Scientist: The surface this antibody Fv covers takes in helices, strands and a lysine-rich loop of a helix-turn-helix transcriptional regulator from an Acidobacteriota bacterium.

The target is: MKHIQDYYAALLGEFEQVVLLSLLRLGNGTFGAAIRRDIQERIGRELPVSVVYVTLTRMEKKGFVKSYVGEPTKKRGGRRRRHYLIDTPGEHALGRSYRALRRMSEGLEDRLALL

The starting heavy and light chains are: VH: EVKLHQSGAELVNPGASVKISCKAPGYNISKFDLEWVKQRPGHGLEWIGEIDNENGETNYNEKFKDKATFTADTSSNTAYMQLSSLTSDDSAVYYCAKNEINYWGQGTTVTVSS VL: DIELTQSPSSMYASLGERVTITCKASQDIQKVHNWFQQKPGKSPKTLIYHRQYLGDGVPSRFSGSGSGQDYSLIISSLEFEDMGIYYCLQYSDDTYTFGGGTKLELK

This is the structural model for those sequences.
């Protein structure tokens, strides 16, 4: 087993997991506003625009996502968008976080359903 | 993973219209743009145009601006392309796609009878 | 309008061979370039998007390279399942332009 500090350094924060799940749902090449809208509709509350972009920027520095600037189009009034993709380290980190929570929840499903 | 699901094959008469649907099950279509693509047998791929499903803004390939019309119905969570004044040249497989043609629907075959 | 010219239009290759397919644009497209694979009766599948990123589930033997007007798809070691038709796409302007396709057949 790897050193416990290495394990915790590889874990995603809670909102990082939410953003990566939205990115997987929307597909690579999505953009921050789409991610924000998806999260808001699924969680049922408004998010500041900056929270999603700060999180994406932080994850890009960690190597979990990559981005590129798209070209302007007529339908966006000539404005450029920044597009995002999940990278392999991000997929692995998301998988680890998902499996860890699922394993810790084993045997508690009925009780969790009542909360 | 995004999956795009399109309506089934159409056999139609010349001069008629046809309406092809595109859905992303589990998604609100207003969350993404859609692109539409034509593929004729033995020919390559042609981009028809794109729509921002949130606000209805469209960008048509000039070749198709009088042939194709894009709409979206948020209440049924469905995007549409209507093709009008059909001729044999319109017999093709039509795809919806998203994220700058990164994800593809399964295709809808339109056959215009002679 | 930006034009894309794929080369070759068709080719034969042996299993394990390195295969290169090229796509030349009529102007600089700034790496805004995709590659697709299409097998008979199927919709296209994205292999490479934005010049360098692998599509979902695409094996690492596929790669994209190029800049400016000249782009390539590389299959480092051809597998039997790689037979099909390959298309390039650019979307660096207000329009999307496809290449004419390259049919890849087993020798």

How do they meet?

Colleague: All structures and effects here come from comparing computed models, not from measurement. Numbering runs sequentially along each chain. The heavy chain covers the target's Arg25 to Gly29, where a helix ends in a loop, and the helix carrying Arg37, and sets acidic side chains against Lys75 and Arg81. The light chain lies over the target's strand residues Tyr68 and Leu85 and reaches the loop around Glu71. The best design so far is our template for each mutant.

Scientist: What happens to binding when the Fv carries light Tyr53His?

Colleague: Binding probably deteriorates. Light Tyr53, in CDR-L2, rests against the target's Tyr68 and Leu85. The mutant cannot be placed reliably, so its contacts are unknown, but a smaller, more polar ring may cover that hydrophobic patch less well.

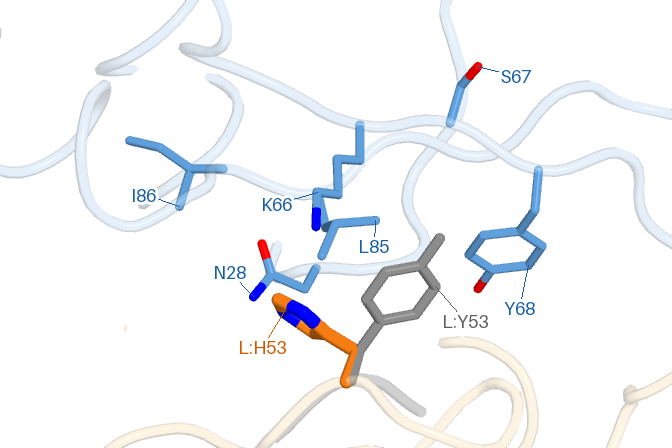
Light Tyr53His overlaid on the template's pose near the target's Tyr68 and Leu85, with the old side chain gray, the new one orange and target residues blue. These views use one predicted model apiece and draw its polar contacts as dashes; the discussion ignores those that don't recur across predictions.

Scientist: Does light Tyr53Asp strengthen the hold on the target?

Colleague: No, predicted binding gets much weaker, again without a dependable pose. Aspartate is short and costly to strip of water, so it is presumably a poor cover for Tyr68 and Leu85.

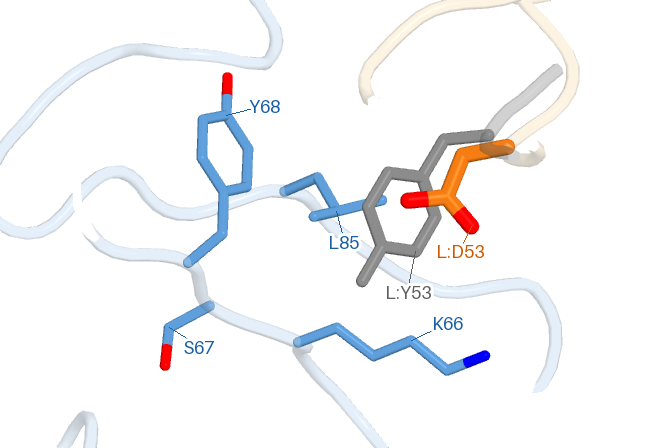
Light Tyr53Asp overlaid on the template's pose beside the target's Lys66, Tyr68 and Leu85.

Scientist: Does heavy Asn99Tyr undermine what the template already does well?

Colleague: Yes, severely, in the prediction. Heavy Asn99, in CDR-H3, hydrogen-bonds to the target's backbone at Leu26, Gly27 and Asn28 and lies against Gly29. No trustworthy arrangement emerges for the tyrosine, whose ring is probably too bulky to replace a small amide so close to the main chain.

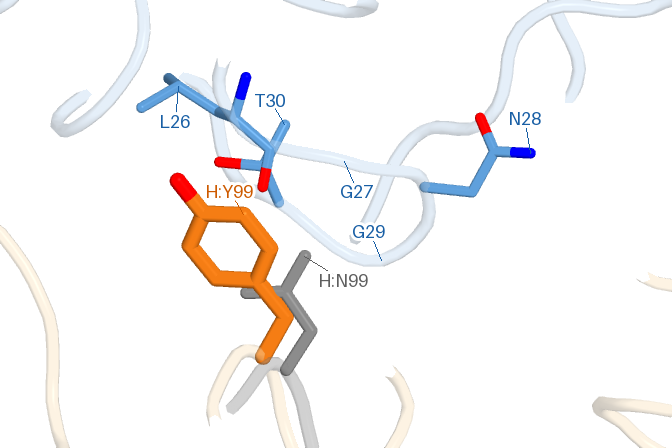
Heavy Asn99Tyr overlaid on the template's pose along the target's Leu26 to Thr30.

Scientist: Suppose someone swaps in light Tyr49Asn. Is that an upgrade?

Colleague: No, a predicted downgrade. This framework tyrosine hydrogen-bonds to the target's Asn28 and presses on Asn28, Tyr68 and Leu85. The mutant's placement is uncertain. Asparagine can form hydrogen bonds, but likely lacks the reach and broad face to do both jobs.

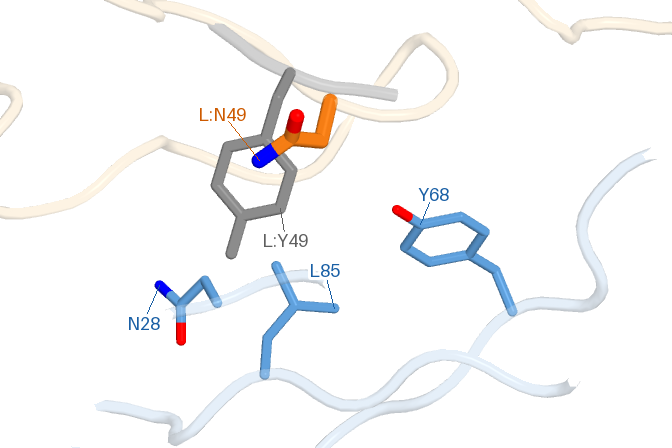
Light Tyr49Asn with the target's Asn28, Tyr68 and Leu85.

Scientist: Is complex formation favoured or disfavoured by light Tyr53Arg?

Colleague: Strongly disfavoured in the models, which settle on no reliable pose. The ring lying on Tyr68 and Leu85 gives way to a flexible cation, which the target's nearby Lys66 might repel.

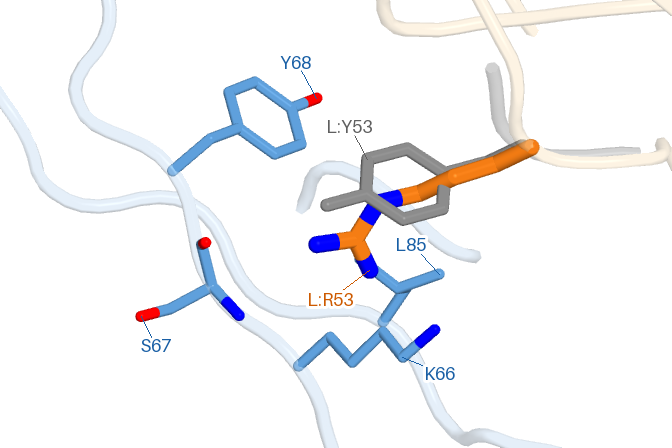
Light Tyr53Arg overlaid on the template's pose near the target's Lys66, Tyr68 and Leu85.

Scientist: What happens to affinity with heavy Tyr27Glu?

Colleague: Predicted affinity rises, and this mutant becomes the template. In CDR-H1, the tyrosine lies on the target's Arg25 and Leu26 and hydrogen-bonds to the Arg25 backbone, whereas glutamate only grazes them. Meanwhile heavy Lys31 gains contact with Leu26 and a salt bridge to Asp38, though it also nears the like-charged Arg42. The benefit may come from the loop settling differently.

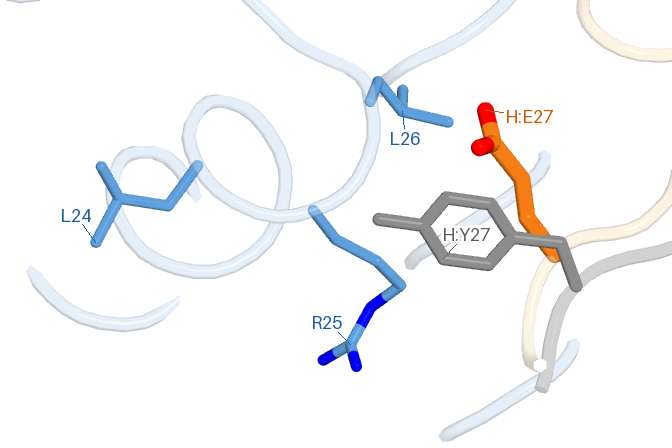
Heavy Tyr27Glu beside the target's Leu24, Arg25 and Leu26.

Scientist: How does binding respond to heavy Asn55Arg?

Colleague: It probably deteriorates sharply. Heavy Asn55, in CDR-H2, only brushes the target's Lys75, so there is little contact to lose, and the mutant has no credible pose. My inference is that arginine brings unwelcome positive charge to an already basic loop.

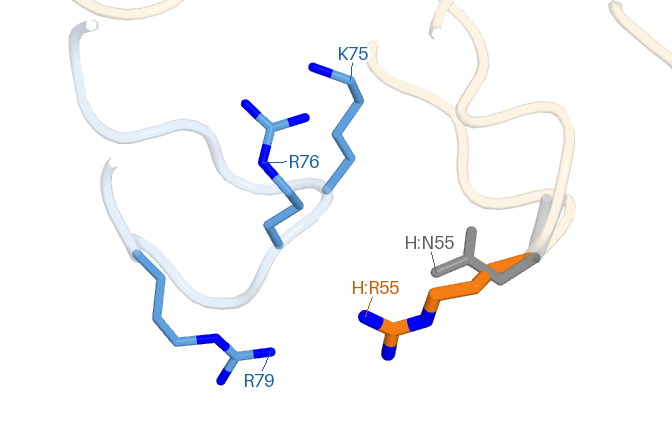
Heavy Asn55Arg overlaid on the template's pose near the target's Lys75, Arg76 and Arg79.

Scientist: Does heavy Tyr103Pro tighten the grip?

Colleague: No, the modelled grip is far weaker. Heavy Tyr103, in CDR-H3, lies over the target's Gly27 and Asn28 and hydrogen-bonds to the Asn28 backbone. The mutant's position is unresolved, but proline offers neither an aromatic face nor a hydrogen-bond donor, and could distort the loop.

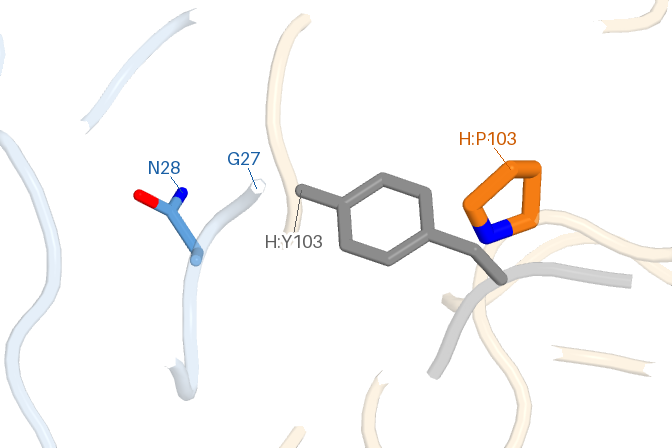
Heavy Tyr103Pro overlaid on the template's pose by the target's Gly27 and Asn28.

Scientist: Does heavy Lys31Ile undercut the template?

Colleague: No, it is predicted to build on it substantially, and we carry it forward. In CDR-H1, the lysine touches the target's Leu26, Arg37 and Asp38 and forms salt bridges with Asp38 and Glu41, but sits close to Arg42. Isoleucine keeps the packing on Arg37 and Asp38 without the charge, so relief of repulsion may outweigh the lost bridges. Elsewhere, heavy Asn28 settles against Glu41, and light Tyr91 meets Glu71 and hydrogen-bonds to the Pro72 backbone.

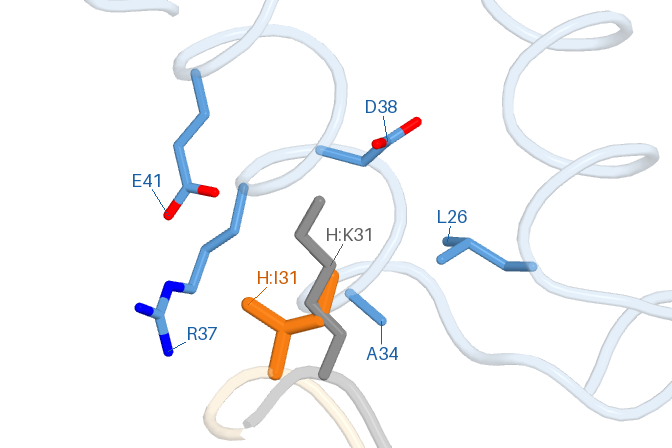
Heavy Lys31Ile among the target's Leu26, Ala34, Arg37, Asp38 and Glu41.

Scientist: Would going back with heavy Glu27Tyr be an upgrade?

Colleague: No, a large computed downgrade. Both residues lie against the target's Arg25 and Leu26 here. Tyrosine restores its bond to the Arg25 backbone, and light Tyr53 picks up Lys66. However, heavy Ser30 loses its backbone hydrogen bond to Arg37, and light Tyr91 leaves Glu71 and Pro72. Those losses elsewhere may account for the drop.

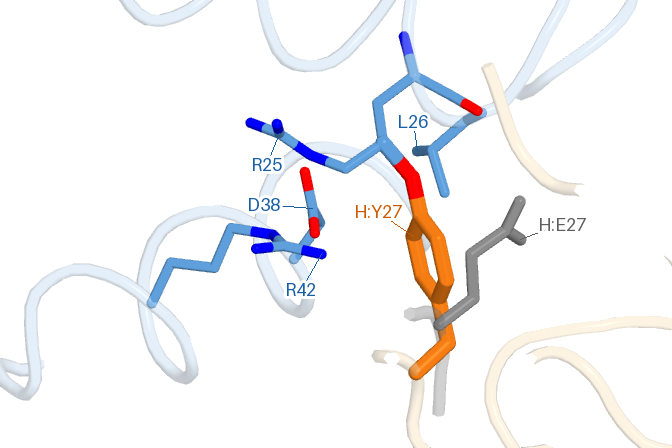
Heavy Glu27Tyr with the target's Arg25, Leu26, Asp38 and Arg42.

Scientist: Does light His33Lys favour or disfavour the complex?

Colleague: The prediction favours it, making this the new template. Histidine and lysine both touch the target's Glu71 from CDR-L1, and a more consistently positive side chain plausibly suits that acid. The new salt bridge to Glu71 actually comes from light Arg51, while heavy Asn59 gains contact with Lys74, so the effect may be partly indirect.

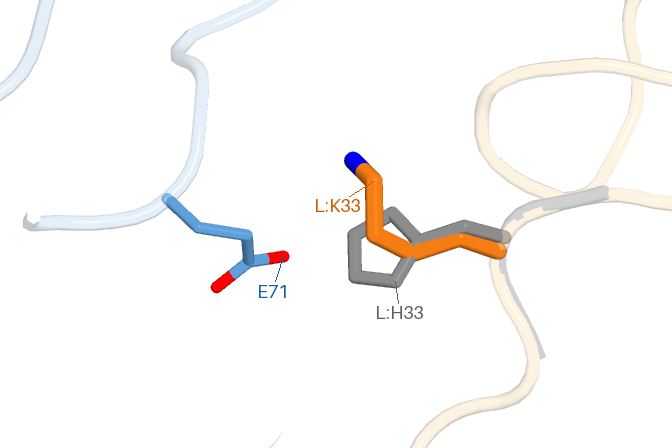
Light His33Lys next to the target's Glu71.

Scientist: Where does affinity go with heavy Ile31Ser?

Colleague: Predicted affinity holds about steady, so isoleucine stays. In this template it contacts the target's Leu26 and Arg37, while serine touches Ala34 instead. Heavy Asn28 moves against Arg37, and heavy Ser30 loses a hydrogen bond to that arginine. Since a small polar residue does about as well, the earlier gain may owe more to removing lysine than to adding hydrophobic bulk.

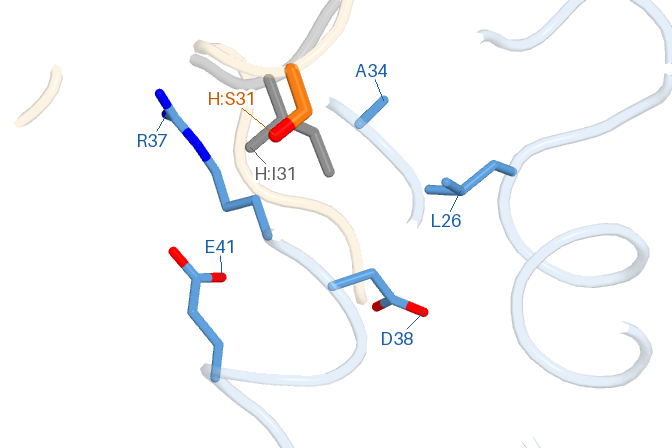
Heavy Ile31Ser among the target's Leu26, Ala34, Arg37, Asp38 and Glu41.

Scientist: What happens to binding with heavy Glu27Tyr on the present template?

Colleague: It probably stays level, and we keep glutamate. Either side chain rests on the target's Arg25 and Leu26, and this time light Tyr91 gains contact with Pro72. The only sequence difference from the previous attempt is light Lys33, which may steady the light chain's hold. Glutamate's advantage seems to depend on context.

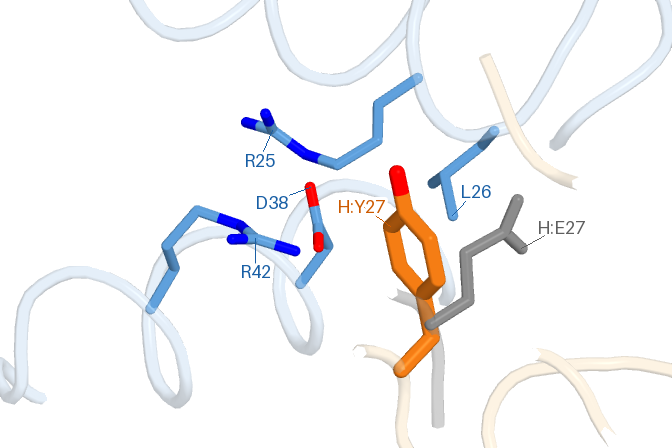
Heavy Glu27Tyr near the target's Arg25, Leu26, Asp38 and Arg42.

Scientist: Does light Tyr53Arg strengthen binding in this background?

Colleague: No, computed binding is again much weaker. Arginine still touches the target's Leu85, but gives up Tyr68 and puts its charge near Lys66, consistent with repulsion. Light Tyr49 also loses Leu85, and heavy Tyr103 no longer packs against Asn28.

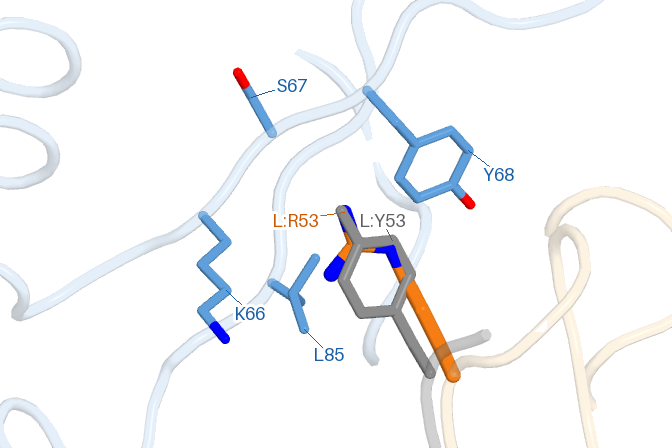
Light Tyr53Arg with the target's Lys66, Tyr68 and Leu85.

Scientist: Does heavy Tyr103Asp erode what the template does well?

Colleague: Yes, the predicted damage is large. Tyrosine covers the target's Gly27 and Asn28 and bonds to the backbone there, while aspartate scarcely reaches Leu26 to Asn28. Heavy Asn99 also loses its bonds to the Gly27 and Asn28 backbone, and a new hydrogen bond from light Asp56 to Asn28 apparently cannot compensate. The ring may help hold its neighbours in place.

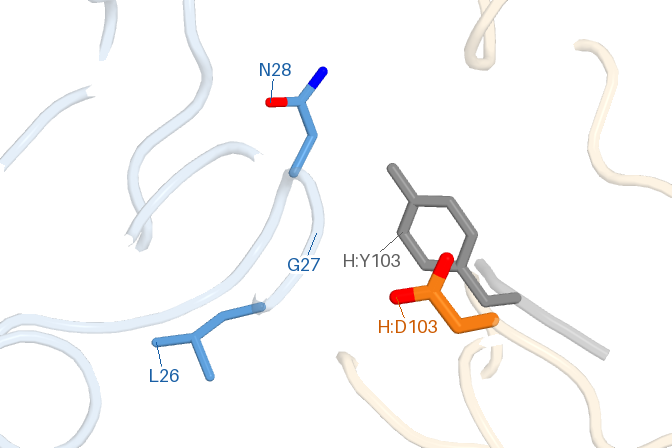
Heavy Tyr103Asp beside the target's Leu26, Gly27 and Asn28.

Scientist: Which design comes out best overall?

Colleague: The one with heavy Tyr27Glu/Lys31Ile and light His33Lys. It is predicted to bind far better than the start, with a confidently modelled interface.

Its sequences are: VH: EVKLHQSGAELVNPGASVKISCKAPGENISIFDLEWVKQRPGHGLEWIGEIDNENGETNYNEKFKDKATFTADTSSNTAYMQLSSLTSDDSAVYYCAKNEINYWGQGTTVTVSS VL: DIELTQSPSSMYASLGERVTITCKASQDIQKVKNWFQQKPGKSPKTLIYHRQYLGDGVPSRFSGSGSGQDYSLIISSLEFEDMGIYYCLQYSDDTYTFGGGTKLELK

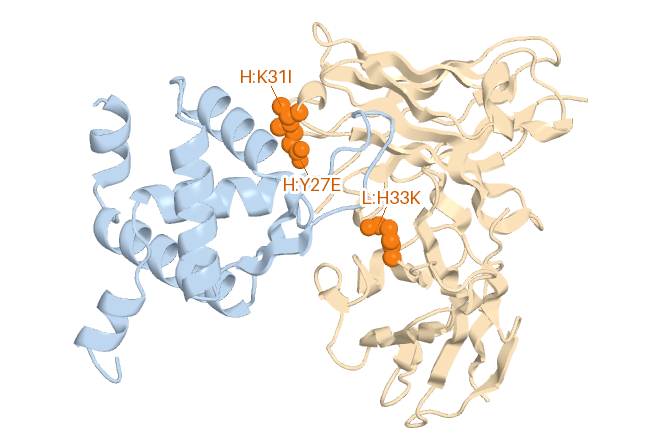
The whole final complex, with the target pale blue, the binder pale orange and side chains that differ from the start as orange spheres.

Scientist: So what does this target want from a binder?

Colleague: The predictions favour tyrosines at light 49 and 53 over the target's Tyr68 and Leu85, and a small amide at heavy 99 with a tyrosine at heavy 103 along the Leu26 to Gly29 stretch. They favour an uncharged residue at heavy 31, either isoleucine or serine, and lysine at light 33 facing Glu71. At heavy 27, glutamate matches or beats tyrosine, depending on the background.

Heavy Asp33, Glu50, Asp52 and Glu54 form modelled salt bridges with the target's basic residues Arg37, Lys75, Arg76 and Arg81, though no mutant tests them. The models argue against bulk at heavy 99, against replacing the tyrosines at light 49, light 53 and heavy 103, and against positive charge near the target's Arg42, Lys66 or Lys75.